# Mutations in a nanobody modelled against a DUF1257 protein

The starting design is a 124-residue nanobody directed at a DUF1257 domain-containing protein from Oscillatoriaceae. All structures and outcomes here reflect computed predictions of the interface, not laboratory measurements.

Target: MSHFSTLRTKITDAEILKTSLRDLGISVKSDADVRGYNGQRVRSDLVAVLEGEYDLGWSRNSDGTYDLIADLWGVAKKHNQTELINAINQKYAVNKTLNEVRRPGLQNANVKLVVQ

Starting nanobody: QVQLVESGGGLVQAGDSLTLSCAASGRSISDYNMGWFRQHPGKEREFVASISFSGSSTYYADSVKGRFTISRDDVKNMVYLQMNSLKPEDTAVYYCAAASIARRVEPPRNIAYWGQGTQVTVSS

Predicted starting complex, target first:
């Protein structure tokens, strides 16, 4: 039986997501399997490798958004999955904002962001 | 690159209390699970306590439960270990440790950054 859940996200930029995971010190794989219960695996476009036997994955929808794919019950054995996912989404939102400021047309602007 | 510096170690009597501090620099500890390890003479480092990056979860080795309390102050970039009811077997070098939010602190192989250690000696 599959224990994988699929949750829609507002993530649209895979490169910013990769950067965000790496900023959090999370190992990243592209086009790889997400580990689940009892050795089950689901292929996804991007995988965050977690301590333990379970991962988080993201796969791109036709509308350009990414779904989160994970055995969240399994992830919860070693992590607070809600807080971990929130931290990833928050880092993504911050990095997406910083990327908008750093675009070539804005590089000479006197813009300062406070990032927590 | 995170640098961790422990302080607050020293010589105390059995039954005393002591607070260890860990000052972090280079990056905010808000992105890390934080913890304390200790190393007894001639032994390997052993897990003492950890606190999740959000502060919502704490974990303790059985030998210190009810006596030690870990806390964090992300504004000051500090981690603390309050040690109460100290025993001679608590004598060790204590290390501050940081792990990615994707890794639990408990296994020492998961630690990305270590402090240099502070000696705690508990005399009987």

Numbering is sequential along each chain, not by an antibody scheme. In CDR1, R27 hydrogen-bonds to the backbone of target D23, and D31 contacts target L24 and K91. In CDR2, F53 rests on helical target residues E83, L84 and A87, while S54 and S56 hydrogen-bond to E83. In CDR3, S100 to A102 lie across target L24, G25, I26, L50 and L84, and A102, R103, R104, R109 and N110 surround target E51.

Each design is compared with the parent sequence, meaning the best so far. All mutations are in the nanobody.

## Design 1: I101M

I101 nestles against target L24, I26 and L84. Predicted affinity after I101M stands below that of the parent sequence. No reliable pose emerges; flexible methionine may fit this hydrophobic patch less well than branched isoleucine.

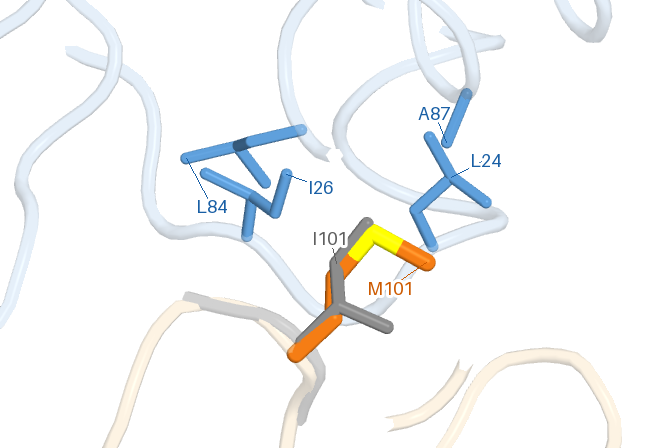
I101M beside target L24, I26, L84 and A87, with the old side chain gray, the new one orange and target residues blue. Only one of the repeated predictions is pictured each time, with dashes for its possible hydrogen bonds; the discussion ignores those that don't recur across predictions.

## Design 2: R103S

R103 lies against target E51. With R103S, the modelled hold on the target tightens, and this design becomes the parent sequence. Serine only grazes target E51 and H79. The arginine formed no salt bridge, so its bulk may have been a burden with little return.

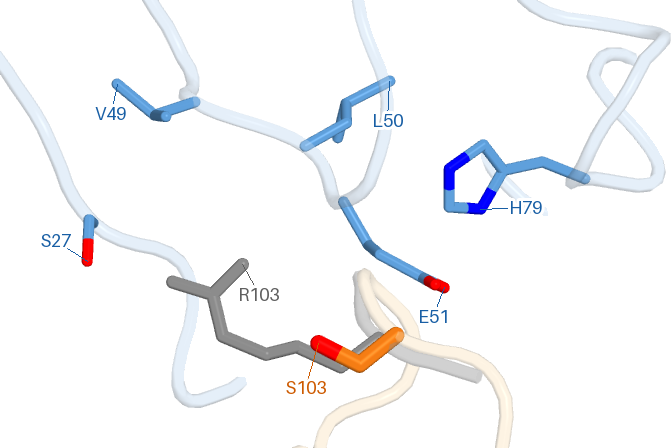
R103S with target V49, L50, E51 and H79.

## Design 3: D31S, S100A and S103A

D31 contacts target L24 and forms a salt bridge with K91, S100 hydrogen-bonds to the target G25 backbone, and S103 skims target E51 and H79. The mutations leave a far weaker predicted binder, without a dependable pose. Losing the carboxylate and two hydroxyls could matter, but the effects cannot be separated.

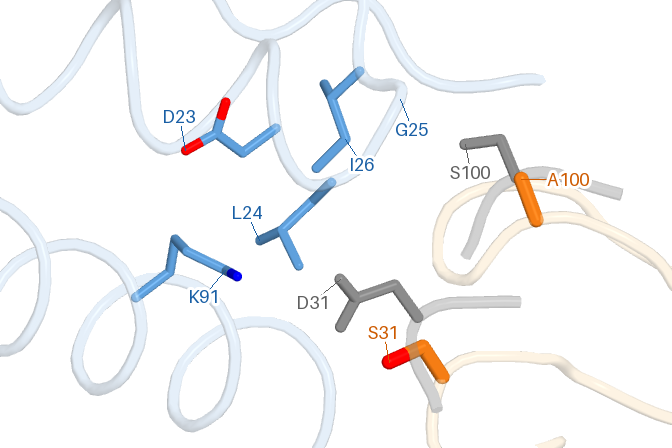
D31S and S100A near target L24, G25 and K91.

## Design 4: A102R

A102 sits against target I26 and L50 and shares a backbone hydrogen bond with target E51. A102R is expected to weaken binding greatly. Arginine retains these contacts, and S52 and S54 gain others with target E83, so the contacts do not explain the loss. A long, charged side chain may be poorly accommodated here.

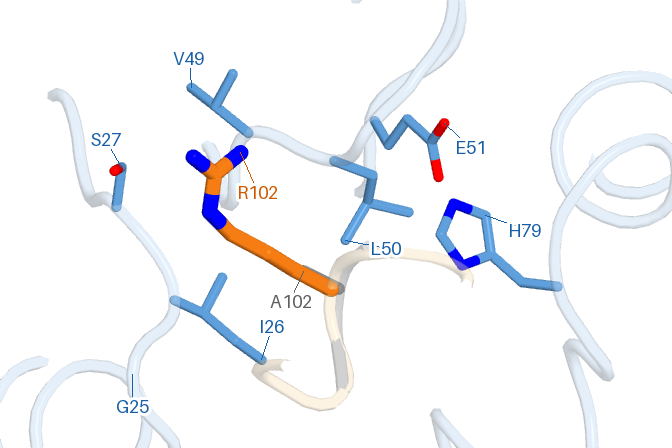
A102R with target I26, V49, L50 and E51.

## Design 5: S103G, R104L and P107R

S103 brushes target E51 and H79, and P107 brushes E51. R104 forms a backbone hydrogen bond and a salt bridge with E51, and lies against the like-charged target K78. Computed affinity after these mutations falls below that of the parent sequence.

G103 keeps its light contacts, while L104 touches E51 and K78 but loses both polar interactions. R107 and R109 gain salt bridges with E51, which apparently do not compensate. No single mutation can be blamed.

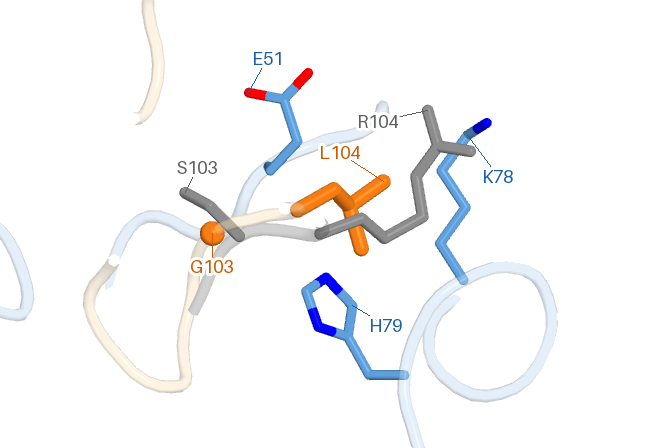
R104L and S103G beside target E51, K78 and H79.

## Design 6: S100G

S100 hydrogen-bonds to the backbone of target G25. With S100G, the predicted grip loosens sharply, and the placement of the nanobody becomes uncertain. Glycine removes the side chain and adds flexibility, which may unsettle neighboring I101 and A102.

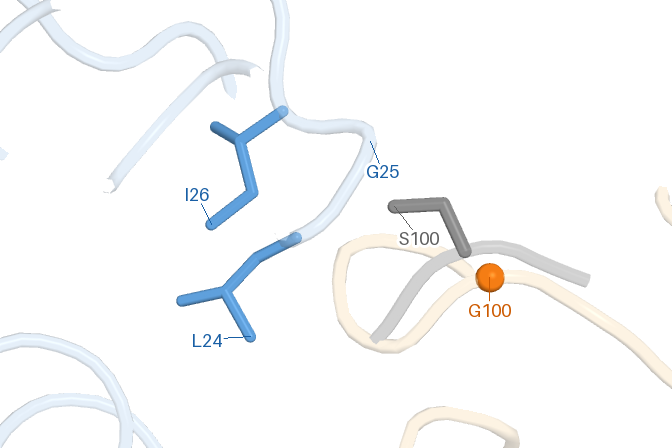
S100G next to target L24, G25 and I26.

## Design 7: D31T

D31 rests on target L24 and pairs with K91. D31T leaves a weaker binder in the prediction. Threonine keeps the L24 contact but loses the salt bridge, a probable cost that new contacts from S52 and S54 to target E83 do not offset.

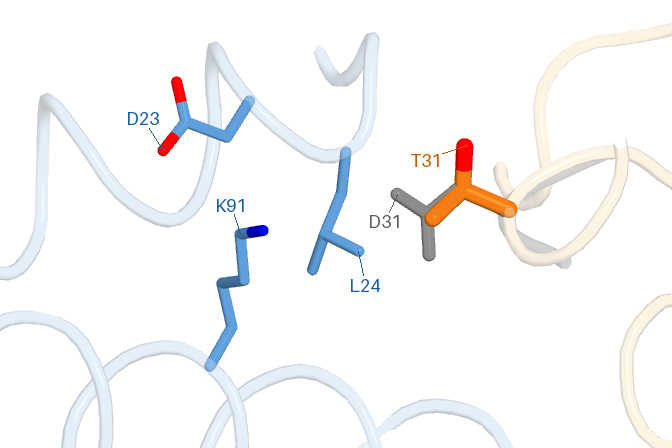
D31T with target D23, L24 and K91.

## Design 8: D31K, S54R and N110D

D31 contacts target L24 and K91, while S54 and N110 hydrogen-bond to target E83 and E51, respectively. These mutations are expected to weaken binding severely, and no pose is trustworthy. Lysine near K91 and aspartate near E51 could both be repelled, although neither is tested alone.

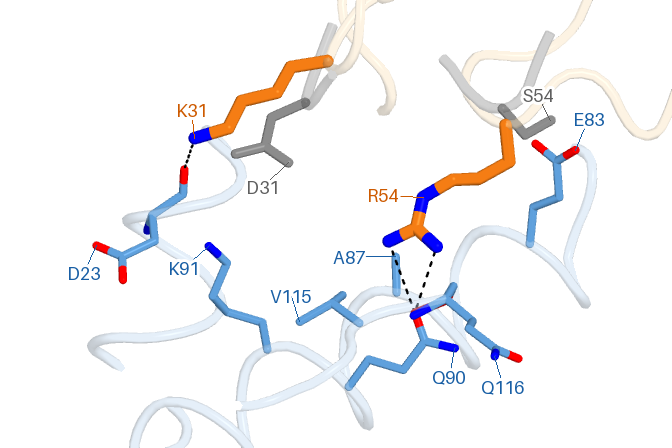
S54R and D31K near target D23, E83, A87 and K91.

## Design 9: D31Y, S54N and S100G

D31 meets target L24 and K91, S54 bonds to target E83, and S100 to the target G25 backbone. Predicted affinity stands far below that of the parent sequence, with no reliable pose. S100G alone has a similar effect, so little can be inferred about the other two mutations.

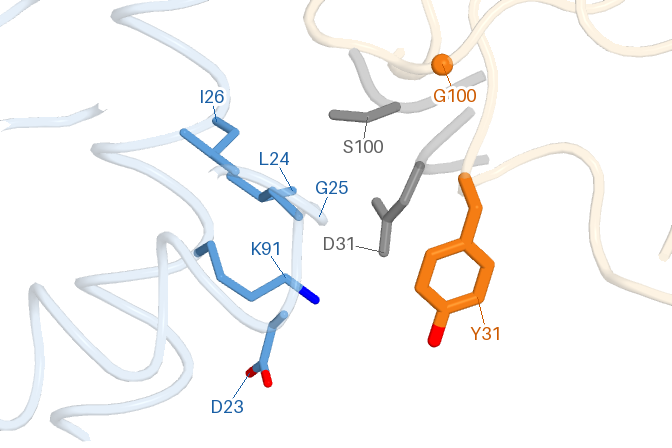
D31Y and S100G near target L24, G25 and K91.

## Design 10: D31E

D31 lies on target L24 with its charge paired to K91. With D31E, the computed hold loosens. Glutamate preserves both interactions, and S54 adds contact with target E83, so the contacts offer no explanation. The shorter aspartate may simply fit better.

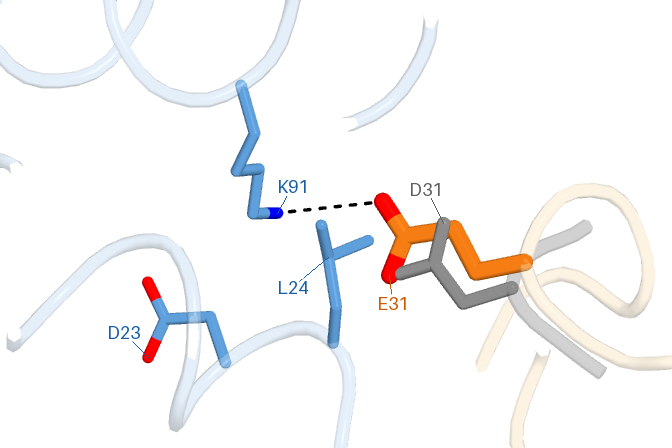
D31E beside target D23, L24 and K91.

## Design 11: S57E

S57, in CDR2, has no consistent contact with the target. S57E makes the nanobody a stronger predicted binder and is carried into the parent sequence.

Glutamate just reaches target N80. Meanwhile, R104 gains a hydrogen bond to the target K78 backbone and loses both its proximity to the K78 charge and its salt bridge with target E51. The benefit may therefore be partly indirect.

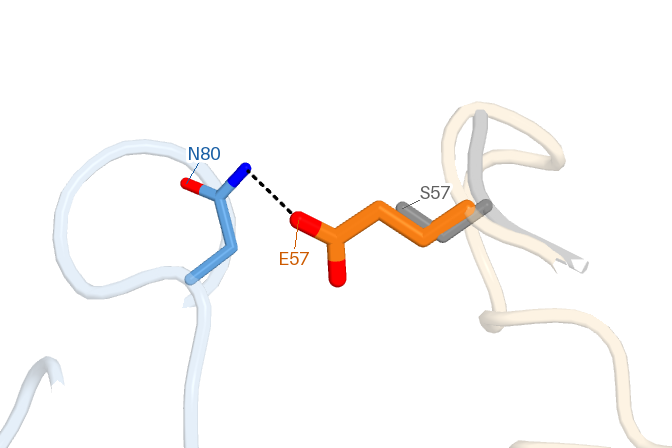
S57E and target N80.

## Design 12: R104T

R104 lies against target E51 and K78, bonding to E51 through its own backbone and also to the backbone of K78. R104T is expected to leave binding about as it is, and is not adopted here. Threonine keeps the backbone bond to E51 and adds another hydrogen bond to it, perhaps balancing the lost K78 contacts.

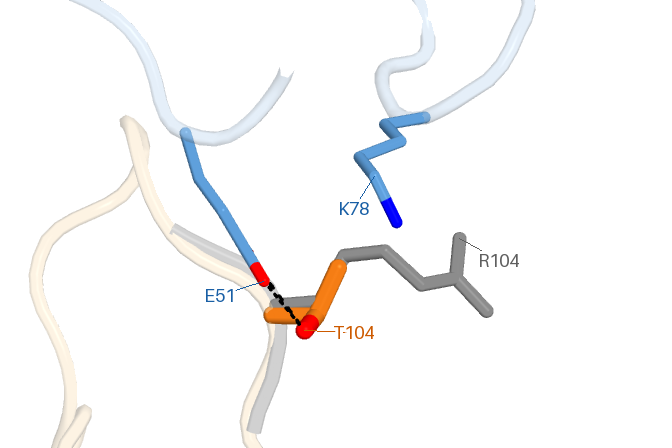
R104T with target E51 and K78.

## Design 13: S103D

S103 makes only glancing contact with target E51 and H79. Modelled affinity after S103D stands far below that of the parent sequence. Aspartate places a negative charge close to E51, making repulsion the likely cause. R104 also approaches the like charge of target K78, and a new salt bridge from R109 to E51 does not make up the loss.

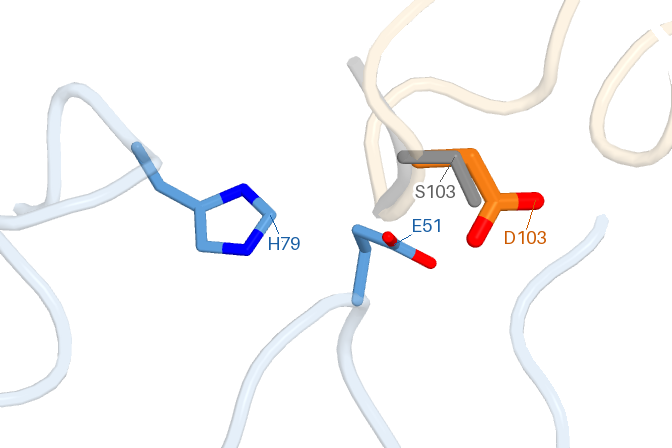
S103D beside target E51 and H79.

## Design 14: D31N

D31 touches target L24 and bridges to K91. With D31N, the predicted hold slackens. Asparagine retains the L24 contact without the salt bridge. Because it closely resembles aspartate in shape, the result suggests that the charge itself contributes.

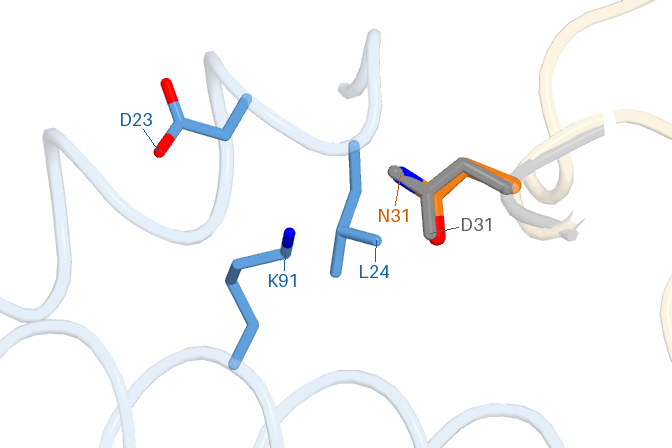
D31N near target D23, L24 and K91.

## Design 15: S54F, R104T and E106K

S54 hydrogen-bonds to target E83, R104 contacts target E51 and K78, and E106 has no stable contact. Together the mutations yield a stronger predicted binder, and all three enter the parent sequence.

F54 settles against target N80 and E83, while the hydrogen bonds from positions 54 and 56 to E83 disappear. T104 bonds twice to E51, and K106 makes no lasting contact. R104T alone is about neutral, so the new aromatic packing is a plausible source of the gain, but it is not isolated from the charge reversal at 106.

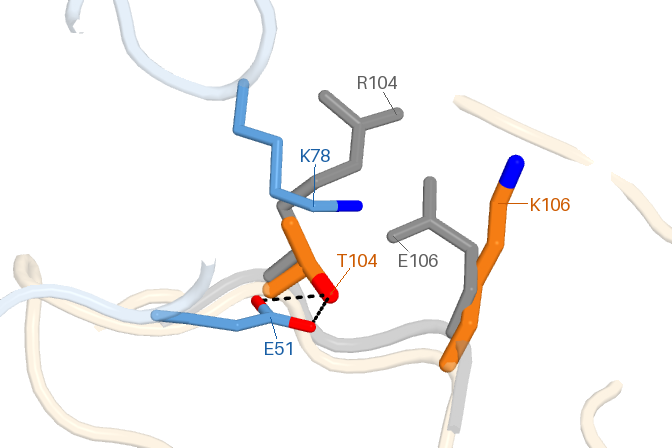
R104T and E106K with target E51 and K78.

## Design 16: R27I, S100T and P107V

R27 and S100 hydrogen-bond to the backbones of target D23 and G25, respectively, and P107 grazes target E51. The mutations are expected to leave binding roughly unchanged, and the parent sequence is retained. I27 and V107 have no persistent contacts, while T100 rests on G25 without the hydrogen bond. Neither bond appears essential in this combination, although opposing effects could cancel.

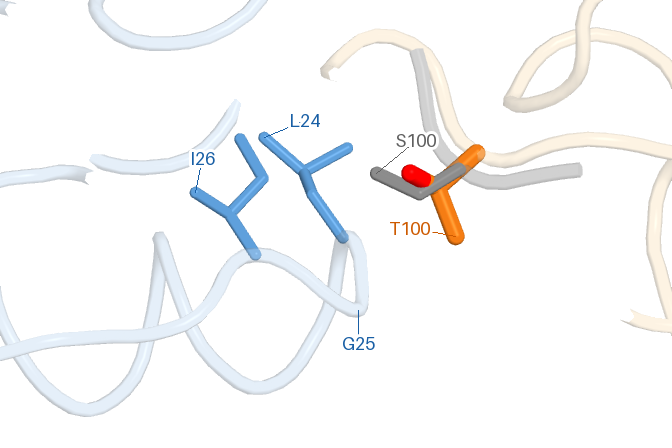
S100T beside target L24, G25 and I26.

## Design 17: D31I

D31 again contacts target L24 and pairs with K91. Predicted affinity after D31I stands far below that of the parent sequence. Isoleucine touches L24, but the salt bridge is gone, as is the bond from R27 to target D23. A branched hydrophobic group beside K91 may displace CDR1.

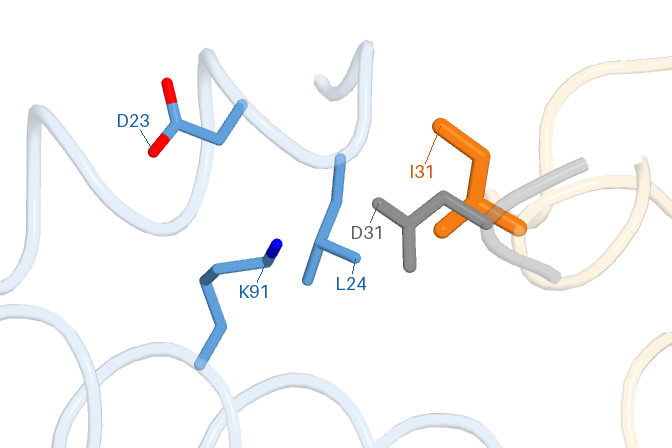
D31I with target D23, L24 and K91.

## Final design and interface requirements

The best design overall is design 15, which carries S54F, S57E, R103S, R104T and E106K.

Final nanobody: QVQLVESGGGLVQAGDSLTLSCAASGRSISDYNMGWFRQHPGKEREFVASISFFGSETYYADSVKGRFTISRDDVKNMVYLQMNSLKPEDTAVYYCAAASIASTVKPPRNIAYWGQGTQVTVSS

Its predicted binding is far better than that of the starting design, and its interface is modelled with confidence. In this complex, E57 hydrogen-bonds to target N80.

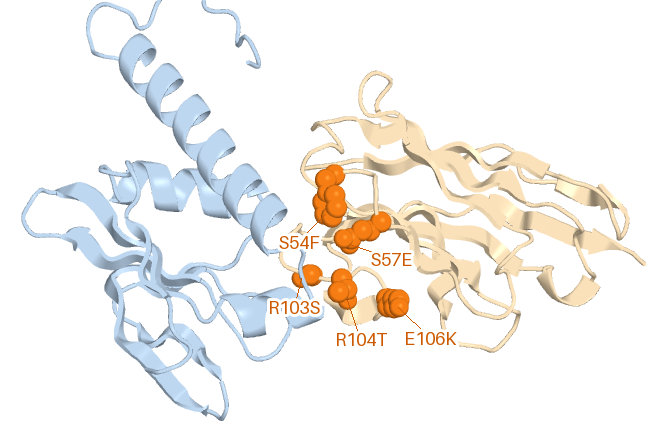
The final complex, with the target pale blue, the nanobody pale orange and side chains that differ from the start as orange spheres.

The predictions favor compact hydrophobic residues, I101 and A102, on the patch formed by target L24, I26, L50 and L84. Position 100 suits serine, or threonine in the one combination tried, against target G25. Position 31 prefers aspartate opposite target K91, where both charge and length appear to matter.

Around target E51, the favored arrangement is small polar residues at 103 and 104, with hydrogen bonds from A102, T104 and N110; arginine at 104 does about as well as threonine. The best design covers target N80, E83 and A87 with F53 and F54, and places E57 beside N80.

The predictions disfavor replacing D31, glycine at 100, methionine at 101, arginine at 102 and, at 103, either the bulky arginine or an aspartate facing target E51.